User: What is the target, and where does the antibody sit on it?

Reply: It is a MoaD/ThiS family protein from Planctomycetota, possibly a single domain of it. The modelled site spans helices, strands and the loops between them. All structures and binding outcomes here come from computation, not measurement.

User: The target sequence is: MKMQDHVKTVLKNDSQPDLGCGTLVVNLFAGLAEVAGTRQIQLDWKSGTAEVLRIQLGQICPSIVKLLSLSAIAIEHEVVDDTMLVCEGAEVNVFPPVSGG

The starting antibody Fv is: VH: EVQLQQPGPVLVKPGPSVKISCKASGFTITDYAIHWVKQSHGKSLEWIGLVAPIYDVTYYNQQFKGKATLTVDTSSSTAYMDLNSLTSEDSAVYYCTRLDDLYDYFDVWGTGTTVTVSS VL: QIVLTQSPALMAASPGEKVTITCSVSSSVLTFWLHWYQQKSETSPKPWIYGASKLASGVPVRFSGSGSGTSYSLTISSMEAEDAATYYCQQLGSYPYTFGGGTKLEIK

Computed backbone of the complex, before any changes:
Amino acid sequence: MKMQDHVKTVLKNDSQPDLGCGTLVVNLFAGLAEVAGTRQIQLDWKSGTAEVLRIQLGQICPSIVKLLSLSAIAIEHEVVDDTMLVCEGAEVNVFPPVSGG
Amino acid sequence: EVQLQQPGPVLVKPGPSVKISCKASGFTITDYAIHWVKQSHGKSLEWIGLVAPIYDVTYYNQQFKGKATLTVDTSSSTAYMDLNSLTSEDSAVYYCTRLDDLYDYFDVWGTGTTVTVSS
Amino acid sequence: QIVLTQSPALMAASPGEKVTITCSVSSSVLTFWLHWYQQKSETSPKPWIYGASKLASGVPVRFSGSGSGTSYSLTISSMEAEDAATYYCQQLGSYPYTFGGGTKLEIK
């Protein structure tokens, strides 16, 4: 099963509320939460690429940097590459590599 | 078949420690976080903590810091919980359980170990 | 920590009755991290409903889950004798992870 298929299954019919201007709440799944010690990271954010988001998440939570580099970022339930623009208030979910099928 | 096997009931005296095993079969234990749960009187379920060997992470519920120590022996595919300084309040059923690596629910539960601390 | 309050603590239902069990959460939790487990006497809990509404493997379709935020429910559309068990809700949205106190469901 491809990562996008896993993401669609996890997020089916679910979404978080828009949390407002100038911020972003990033949801961490599975091992990311374990390494971070939290399920959510909130950060000041107007806009930027997913690459910049990865960098800033790593600055906020250094423990996840290595796993985050291997992890999929999903914006509005779609897995994106690092060039994708991420706007304030977007629904961001981050999934580490899966071991099972 | 995916399983987590725990020992049967144990009767122990107050004061010393007990170490409870949790043997994984049918999956690679190092690919998952193993959590531990205490069940008092067959009712209340309390999360003790987790060990995730793939990430070298161990995390404890504050209520169990200093009481429980969680480890994994990867060569034997066995997780362990050590309970120290036993009192009658430690009498309970203890479960190990596996956290699903995508959907974040406890998908496999151990068989449970009843610990009775006699006075 | 987040407290989950289940209601009722104990109930009985006749075969064929609709059963609804509720889980009230002291702080809002995303549905991704609200789960239900079934436990029968002398056995380990079993995953039952995950992500608030998704059925675990082998769970009969007469079961459903719903809710969001601070209010969640588990529903059995038509009670069967095998459904007699204790049901627990659980949140994994915030450490420490917590469970509801359970709802013991008996068959009349």
């Amino acid at each position: 099963m491809k990562m996008q298929d896993h993401v669609k299954t996890v997020l089916k019919n679910d979404s978080q509320p828009d949390l407002g201007c100038g911020t972003l709440v990033v949801n961490l799944f599975a091992g990311l939460a374990e390494v971070a010690g939290t399920r959510q990271i909130q950060l000041d954010w107007k806009s930027g690429t997913a690459e910049v988001l990865r960098i800033q998440l790593g600055q906020i939570c250094p423990s996840i940097v290595k796993l985050l580099s291997l992890s999929a970022i999903a914006i509005e339930h779609e897995v994106v590459d690092d060039t994708m623009l991420v706007c304030e208030g977007a629904e961001v979910n981050v999934f580490p590599p899966v071991s099972g099928g | 078949e995916v399983q987590l096997q725990q020992p049967g009931p144990v009767l122990v005296k107050p004061g010393p420690s007990v170490k409870i095993s949790c043997k994984a079969s049918g999956f690679t234990i190092t690919d998952y976080a193993i959590h531990w749960v205490k069940q008092s009187h067959g009712k209340s379920l309390e999360w003790i903590g987790l060990v995730a060997p793939i990430y070298d992470v161990t995390y404890y519920n504050q209520q169990f810091k200093g009481k429980a120590t969680l480890t994994v022996d990867t060569s034997s595919s066995t997780a362990y919980m050590d309970l120290n300084s036993l009192t009658s309040e430690d009498s309970a059923v203890y479960y190990c359980t596996r956290l699903d690596d995508l959907y974040d629910y406890f998908d496999v539960w151990g068989t449970g170990t009843t610990v009775t601390v006699s006075s | 920590q987040i407290v989950l309050t289940q209601s009722p603590a104990l109930m009985a239902a006749s075969p064929g009755e609709k059963v609804t069990i509720t889980c009230s959460v002291s702080s809002s939790v995303l549905t991704f991290w609200l789960h239900w487990y079934q436990q029968k006497s002398e056995t380990s809990p079993k995953p039952w409903i995950y992500g608030a509404s998704k059925l675990a493997s082998g769970v009969p379709v007469r079961f459903s889950g719903s809710g969001s935020g601070t209010s969640y429910s588990l529903t059995i559309s038509s009670m069967e004798a095998e459904d007699a068990a204790t049901y627990y809700c659980q949140q994994l949205g915030s450490y420490p992870y917590t469970f509801g106190g359970g709802t013991k469901l008996e068959i009349k």

Numbering runs sequentially along each chain. Antibody residues are marked VH or VL, and unmarked residues are the target's. Would VH Tyr103Asp be expected to raise or lower binding?

Reply: Lower it, most likely. VH Tyr103, in CDR-H3, rests against the helical Thr9 and Val10, and the mutant has no reliable pose. A short, charged side chain is probably a poor cover for that largely nonpolar patch.

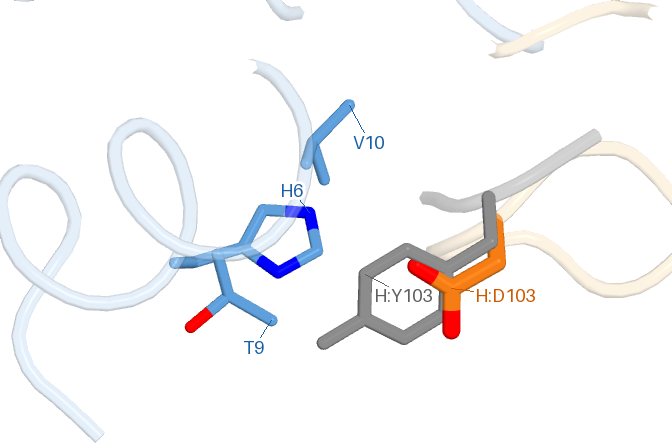
VH Tyr103Asp beside His6, Thr9 and Val10, with the old side chain gray, the new one orange and target residues blue. These views use one predicted model apiece and draw its polar contacts as dashes; the text counts only contacts that most of the models share.

User: How should a mutant with VL Phe32Thr and VL Leu92Val rank against the start?

Reply: Above it, by prediction, so it becomes the working design. In CDR-L1, VL Phe32 lies against Leu11, Asp14 and Phe29. Threonine gives up Leu11 but reaches Val10 and hydrogen-bonds to its backbone, while its own backbone bonds to Asp14. VL Val92, in CDR-L3, keeps leucine's backbone bond to Arg39. Elsewhere, VH Leu102 gains a backbone bond to His6 but leaves Val10 and Phe95. The smaller residues may let the loops settle closer, though neither mutation is tested alone.

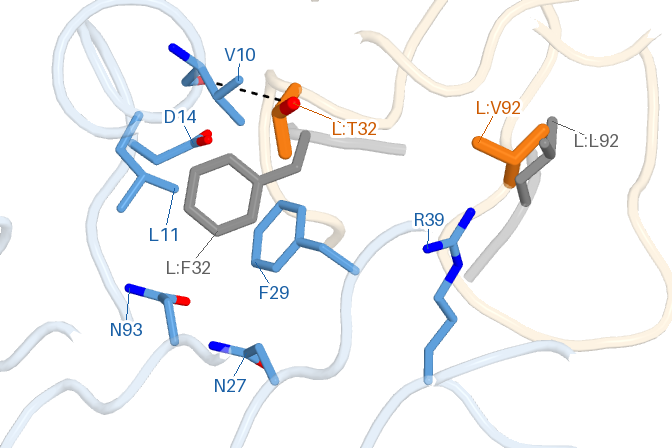
VL Phe32Thr and VL Leu92Val with Val10, Leu11, Asp14, Phe29 and Arg39.

User: Do VH Ala52Gln, VH Asp101Thr, VL Leu30Lys and VL Trp33Thr together help, hurt or make no difference?

Reply: They are predicted to hurt badly, and no dependable pose emerges. In the working design, VH Ala52 grazes Glu34, VH Asp101 bonds to Ser99, and VL Leu30 meets Asp14 and Asn27. The framework residue VL Trp33 covers Asn27, Leu28, Phe29 and Arg39. Losing that broad ring is a plausible cause, but the four effects cannot be separated.

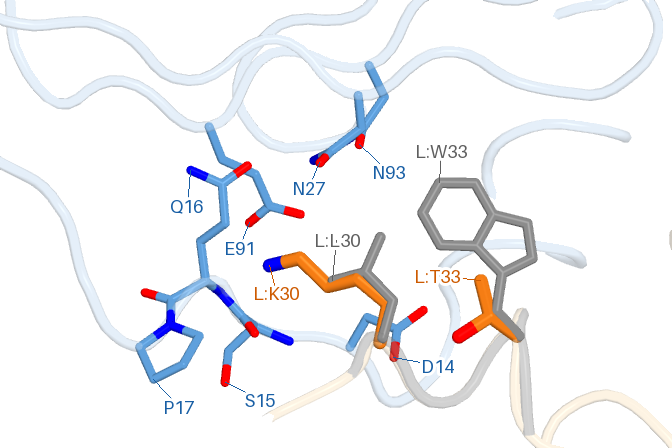
VL Leu30Lys and VL Trp33Thr laid onto the earlier pose, near Asp14, Gln16 and Asn27.

User: Is complex formation favoured or disfavoured by VL Val92Tyr?

Reply: Strongly disfavoured in the model. VL Val92 bonds to Arg39 through its backbone, and with tyrosine the complex cannot be placed with confidence. Leucine and valine both allow that bond, so the bulky ring may crowd the loop.

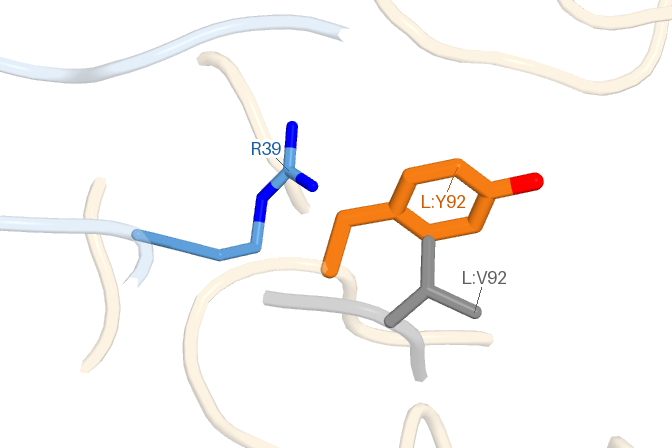
VL Val92Tyr next to Arg39.

User: Does pairing VH Asp104Tyr with VL Trp33Tyr raise, lower or preserve binding?

Reply: It lowers predicted binding sharply, leaving no trustworthy pose. VH Asp104, in CDR-H3, forms a salt bridge with Arg39 and bonds to the Ala30 backbone. Tyrosine cannot supply that charge, and at VL 33 it offers a smaller ring to the strand around Phe29. Either change could be responsible.

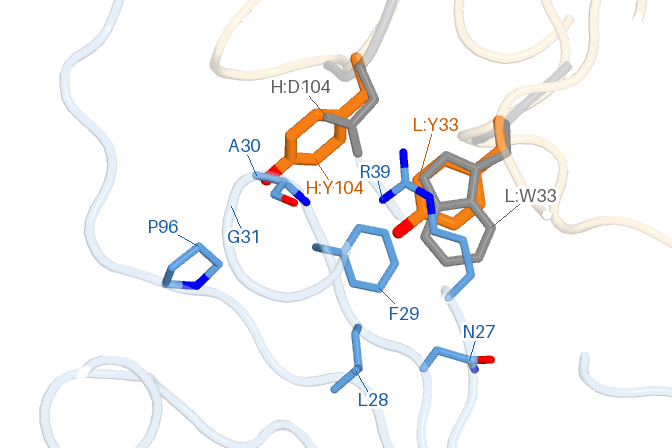
VH Asp104Tyr and VL Trp33Tyr laid onto the earlier pose, with Asn27, Phe29, Ala30 and Arg39.

User: Would VL Tyr95Val be expected to raise or lower binding?

Reply: Lower it considerably, most likely. VL Tyr95, in CDR-L3, lies across Ala33, Gly37 and Thr38, and the valine mutant finds no convincing pose. Such small target residues probably leave a surface that takes a long, flat side chain to cover.

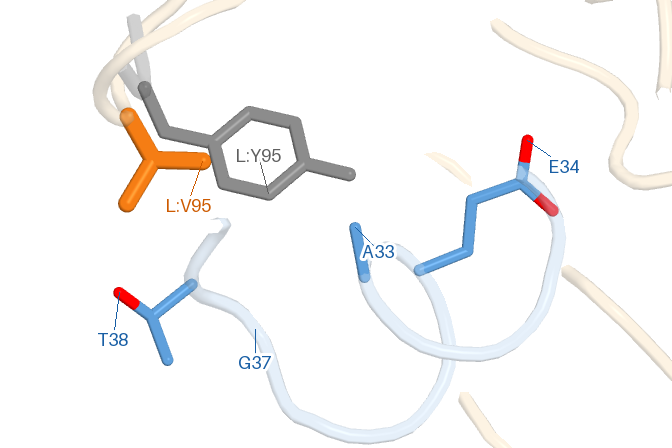
VL Tyr95Val with Ala33, Gly37 and Thr38.

User: Where should VH Asp101Ser rank against the working design?

Reply: About level in predicted binding, so aspartate stays. Its hydrogen bond to Ser99 disappears, and serine only brushes Ala30. The bonds from VH Leu102 to His6 and VL Ser53 to Asn13 also go. This CDR-H3 aspartate therefore seems to contribute little overall.

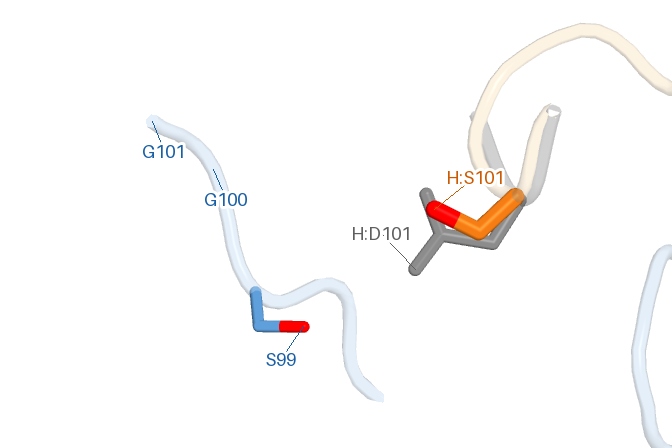
VH Asp101Ser near the target's Ser99, Gly100 and Gly101.

User: Rate VL Lys54Phe: helps, hurts or neutral?

Reply: It helps, according to the prediction, and joins the working design. In CDR-L2, VL Lys54 touches Thr9 and bonds to its backbone, whereas phenylalanine leans on Lys12. The ring may suit the hydrocarbon stem of Lys12, and the swap also removes a positive charge near it.

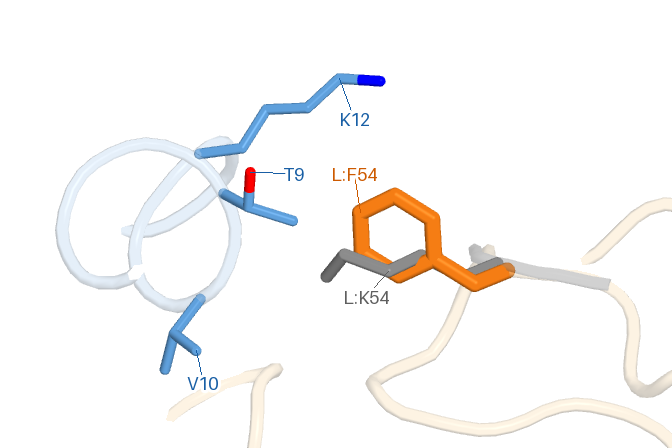
VL Lys54Phe with Thr9, Val10 and Lys12.

User: Do VH Tyr32Met, VH Asp101His, VH Leu102Gly and VL Ser94Asn together favour or disfavour the complex?

Reply: They favour it in the model, and all four are carried forward. VH 101 switches from bonding with Ser99 to lying against Ala30 and Glu34, with a hydrogen bond to Glu34. Histidine plausibly suits that acidic neighbour better than aspartate. VH Gly102 sheds leucine's packing against Met1, His6, Val98 and Gly100 but keeps the backbone bond to His6. VH 32 loses its faint contact, and VL 94 still just grazes Arg39. The histidine is a tempting explanation, but it is not isolated.

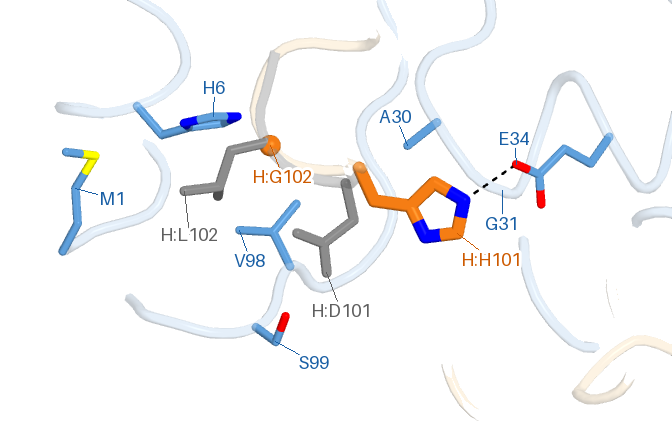
VH Asp101His and VH Leu102Gly with His6, Ala30, Glu34, Val98 and Ser99.

User: Is binding raised, lowered or preserved by VH Tyr59Arg with VL Leu30Val, VL Phe54Lys and VL Tyr95Asp?

Reply: Greatly lowered, the prediction says. VH Arg59, in CDR-H2, gains a bond to the Glu34 backbone and firmer contact with Gly37, but the other three positions loosen. VL Val30 hardly reaches Asp14, and VL Lys54 only skims Thr9 and Lys12. VL Asp95 loses tyrosine's packing and its bond to the Ala33 backbone. VL Thr31 also loses part of its hold on Asp14. The gains apparently cannot offset these losses.

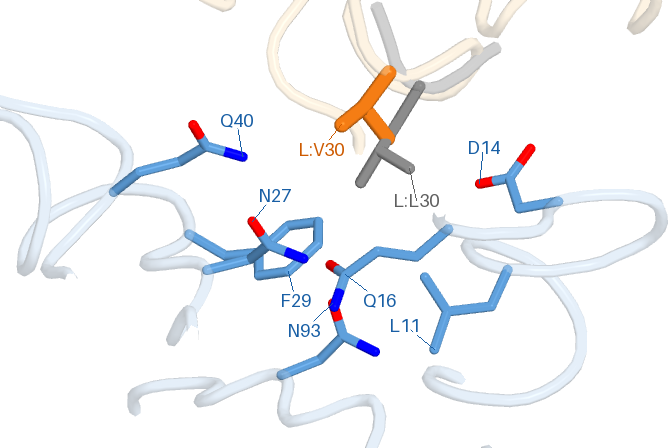
VL Leu30Val near Asp14, Gln16 and Gln40.

User: Would VH Tyr103Phe, VH Asp104Thr, VL Gly93Asn and VL Tyr95Gly be expected to raise or lower binding?

Reply: Most likely lower it by a wide margin, with no reliable pose. VH Phe103 retains a ring that could cover His6 and Val10, and VL Gly93 has little contact with Arg39 to lose. The likelier causes are removing the charge that pairs with Arg39 and the whole VL Tyr95 side chain, though this mutant cannot apportion blame.

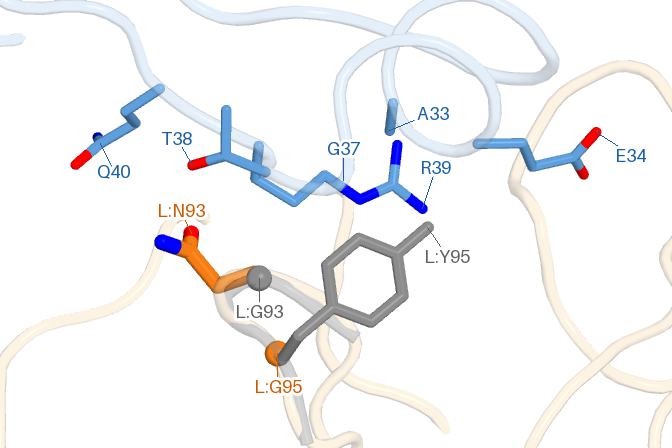
VL Tyr95Gly and VL Gly93Asn laid onto the earlier pose, with Ala33, Gly37, Thr38 and Arg39.

User: How should the double reversion VL Thr32Phe and VL Phe54Lys rank?

Reply: Below the working design in predicted binding. VL Phe32 still meets Val10 and Phe29 but lacks the backbone bond to Asp14. VL Lys54 leaves Lys12 and only grazes Thr9. Both losses fit the earlier gains from the opposite mutations.

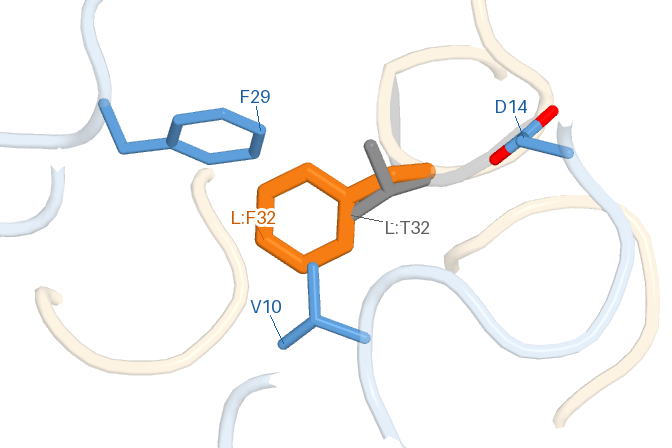
VL Thr32Phe with Val10, Asp14 and Phe29.

User: Does VH Val57Ile with VL Thr32Phe help, hurt or change nothing?

Reply: It is expected to hurt a great deal. In CDR-H2, VH Val57 sits against Val35, while isoleucine shifts to Glu34, trading a nonpolar partner for a charged one. VL Phe32 again loses the Asp14 bond. Both may matter, though such modest contact changes do not fully explain so large a drop.

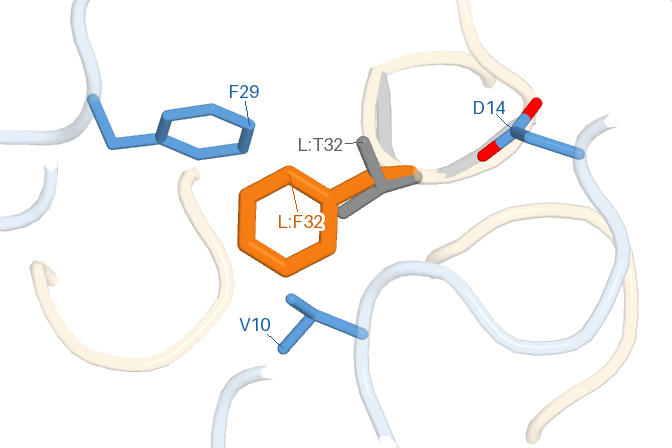
VL Thr32Phe in this mutant, beside Val10, Asp14 and Phe29.

User: On the current working design, does VL Tyr95Val favour or disfavour the complex?

Reply: It heavily disfavours the modelled complex. This time there is a pose, in which valine scarcely reaches Gly37. The packing on Ala33 and Thr38 and the bond to the Ala33 backbone are gone, and a new contact from VH Tyr59 to Gly37 does not compensate. That supports the need for tyrosine's reach.

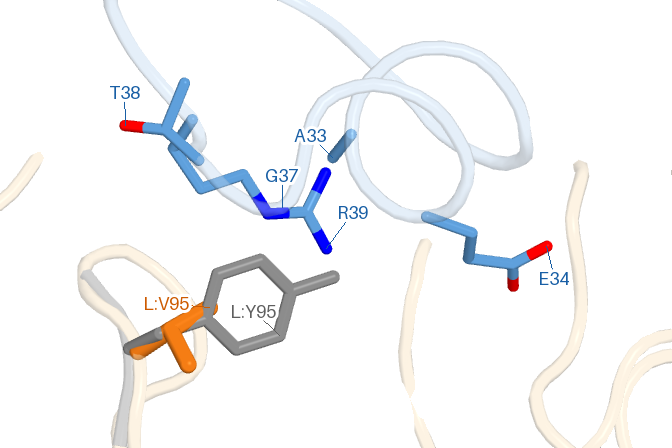
VL Tyr95Val with Ala33, Glu34, Gly37 and Thr38.

User: Do VH Gly102Leu, VL Thr31Ser, VL Tyr95Phe and VL Tyr97Arg raise, lower or preserve binding?

Reply: They lower it steeply in the prediction, and the pose becomes uncertain. Before mutation, VH Gly102 bonds to His6, VL Thr31 holds Asn13 and Asp14, and VL Tyr97 bonds to Arg39. Arginine at VL 97 could repel Arg39, and phenylalanine at VL 95 has no hydroxyl to offer Ala33. Leucine at VH 102 is tolerated in earlier designs, but no single cause is established.

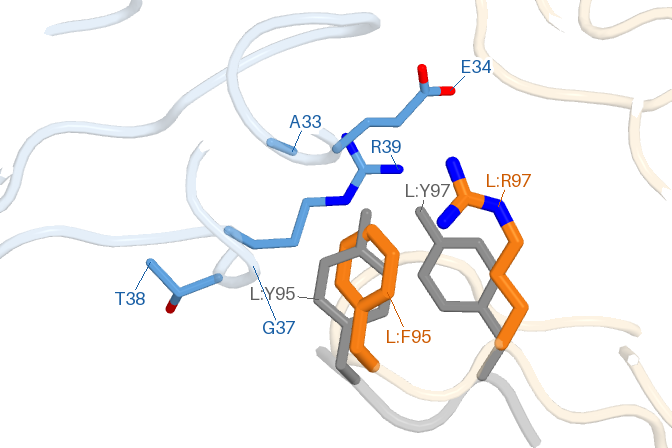
VL Tyr95Phe and VL Tyr97Arg with Ala33, Gly37, Thr38 and Arg39.

User: Which design is best overall?

Reply: The one carrying VH Tyr32Met, Asp101His and Leu102Gly, plus VL Phe32Thr, Lys54Phe, Leu92Val and Ser94Asn. Its predicted binding is far better than the start's, and its interface is modelled with confidence.

Its sequence is: VH: EVQLQQPGPVLVKPGPSVKISCKASGFTITDMAIHWVKQSHGKSLEWIGLVAPIYDVTYYNQQFKGKATLTVDTSSSTAYMDLNSLTSEDSAVYYCTRLDHGYDYFDVWGTGTTVTVSS VL: QIVLTQSPALMAASPGEKVTITCSVSSSVLTTWLHWYQQKSETSPKPWIYGASFLASGVPVRFSGSGSGTSYSLTISSMEAEDAATYYCQQVGNYPYTFGGGTKLEIK

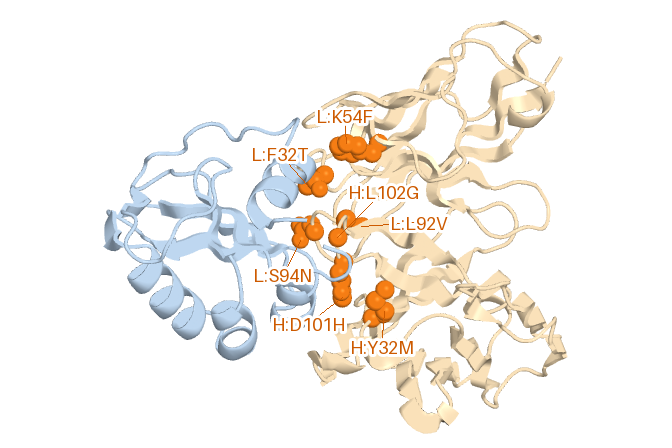
The whole final complex, with the target pale blue, the antibody pale orange and side chains that differ from the start as orange spheres.

User: What does this target want from a binder?

Reply: The predictions favour aromatic rings at three places, each supported by a single mutation: VL Tyr95 over Ala33, Gly37 and Thr38, VH Tyr103 against Val10, and VL Phe54 against Lys12. They also favour a compact residue such as valine at VL 92, whose backbone bonds to Arg39.

Combined mutants suggest keeping the rest of the cluster around Arg39: acidic VH Asp104, hydrogen-bonding VL Tyr97 and broad VL Trp33. With the same caution, they favour threonines at VL 31 and 32 by Asp14, VH His101 by Glu34 and VH Val57 against Val35.

They argue against shortening VL Tyr95, putting aspartate at VH 103, placing a bulky ring at VL 92 or restoring lysine at VL 54. Removing the negative charge beside Arg39, or adding a positive one, also looks unfavourable.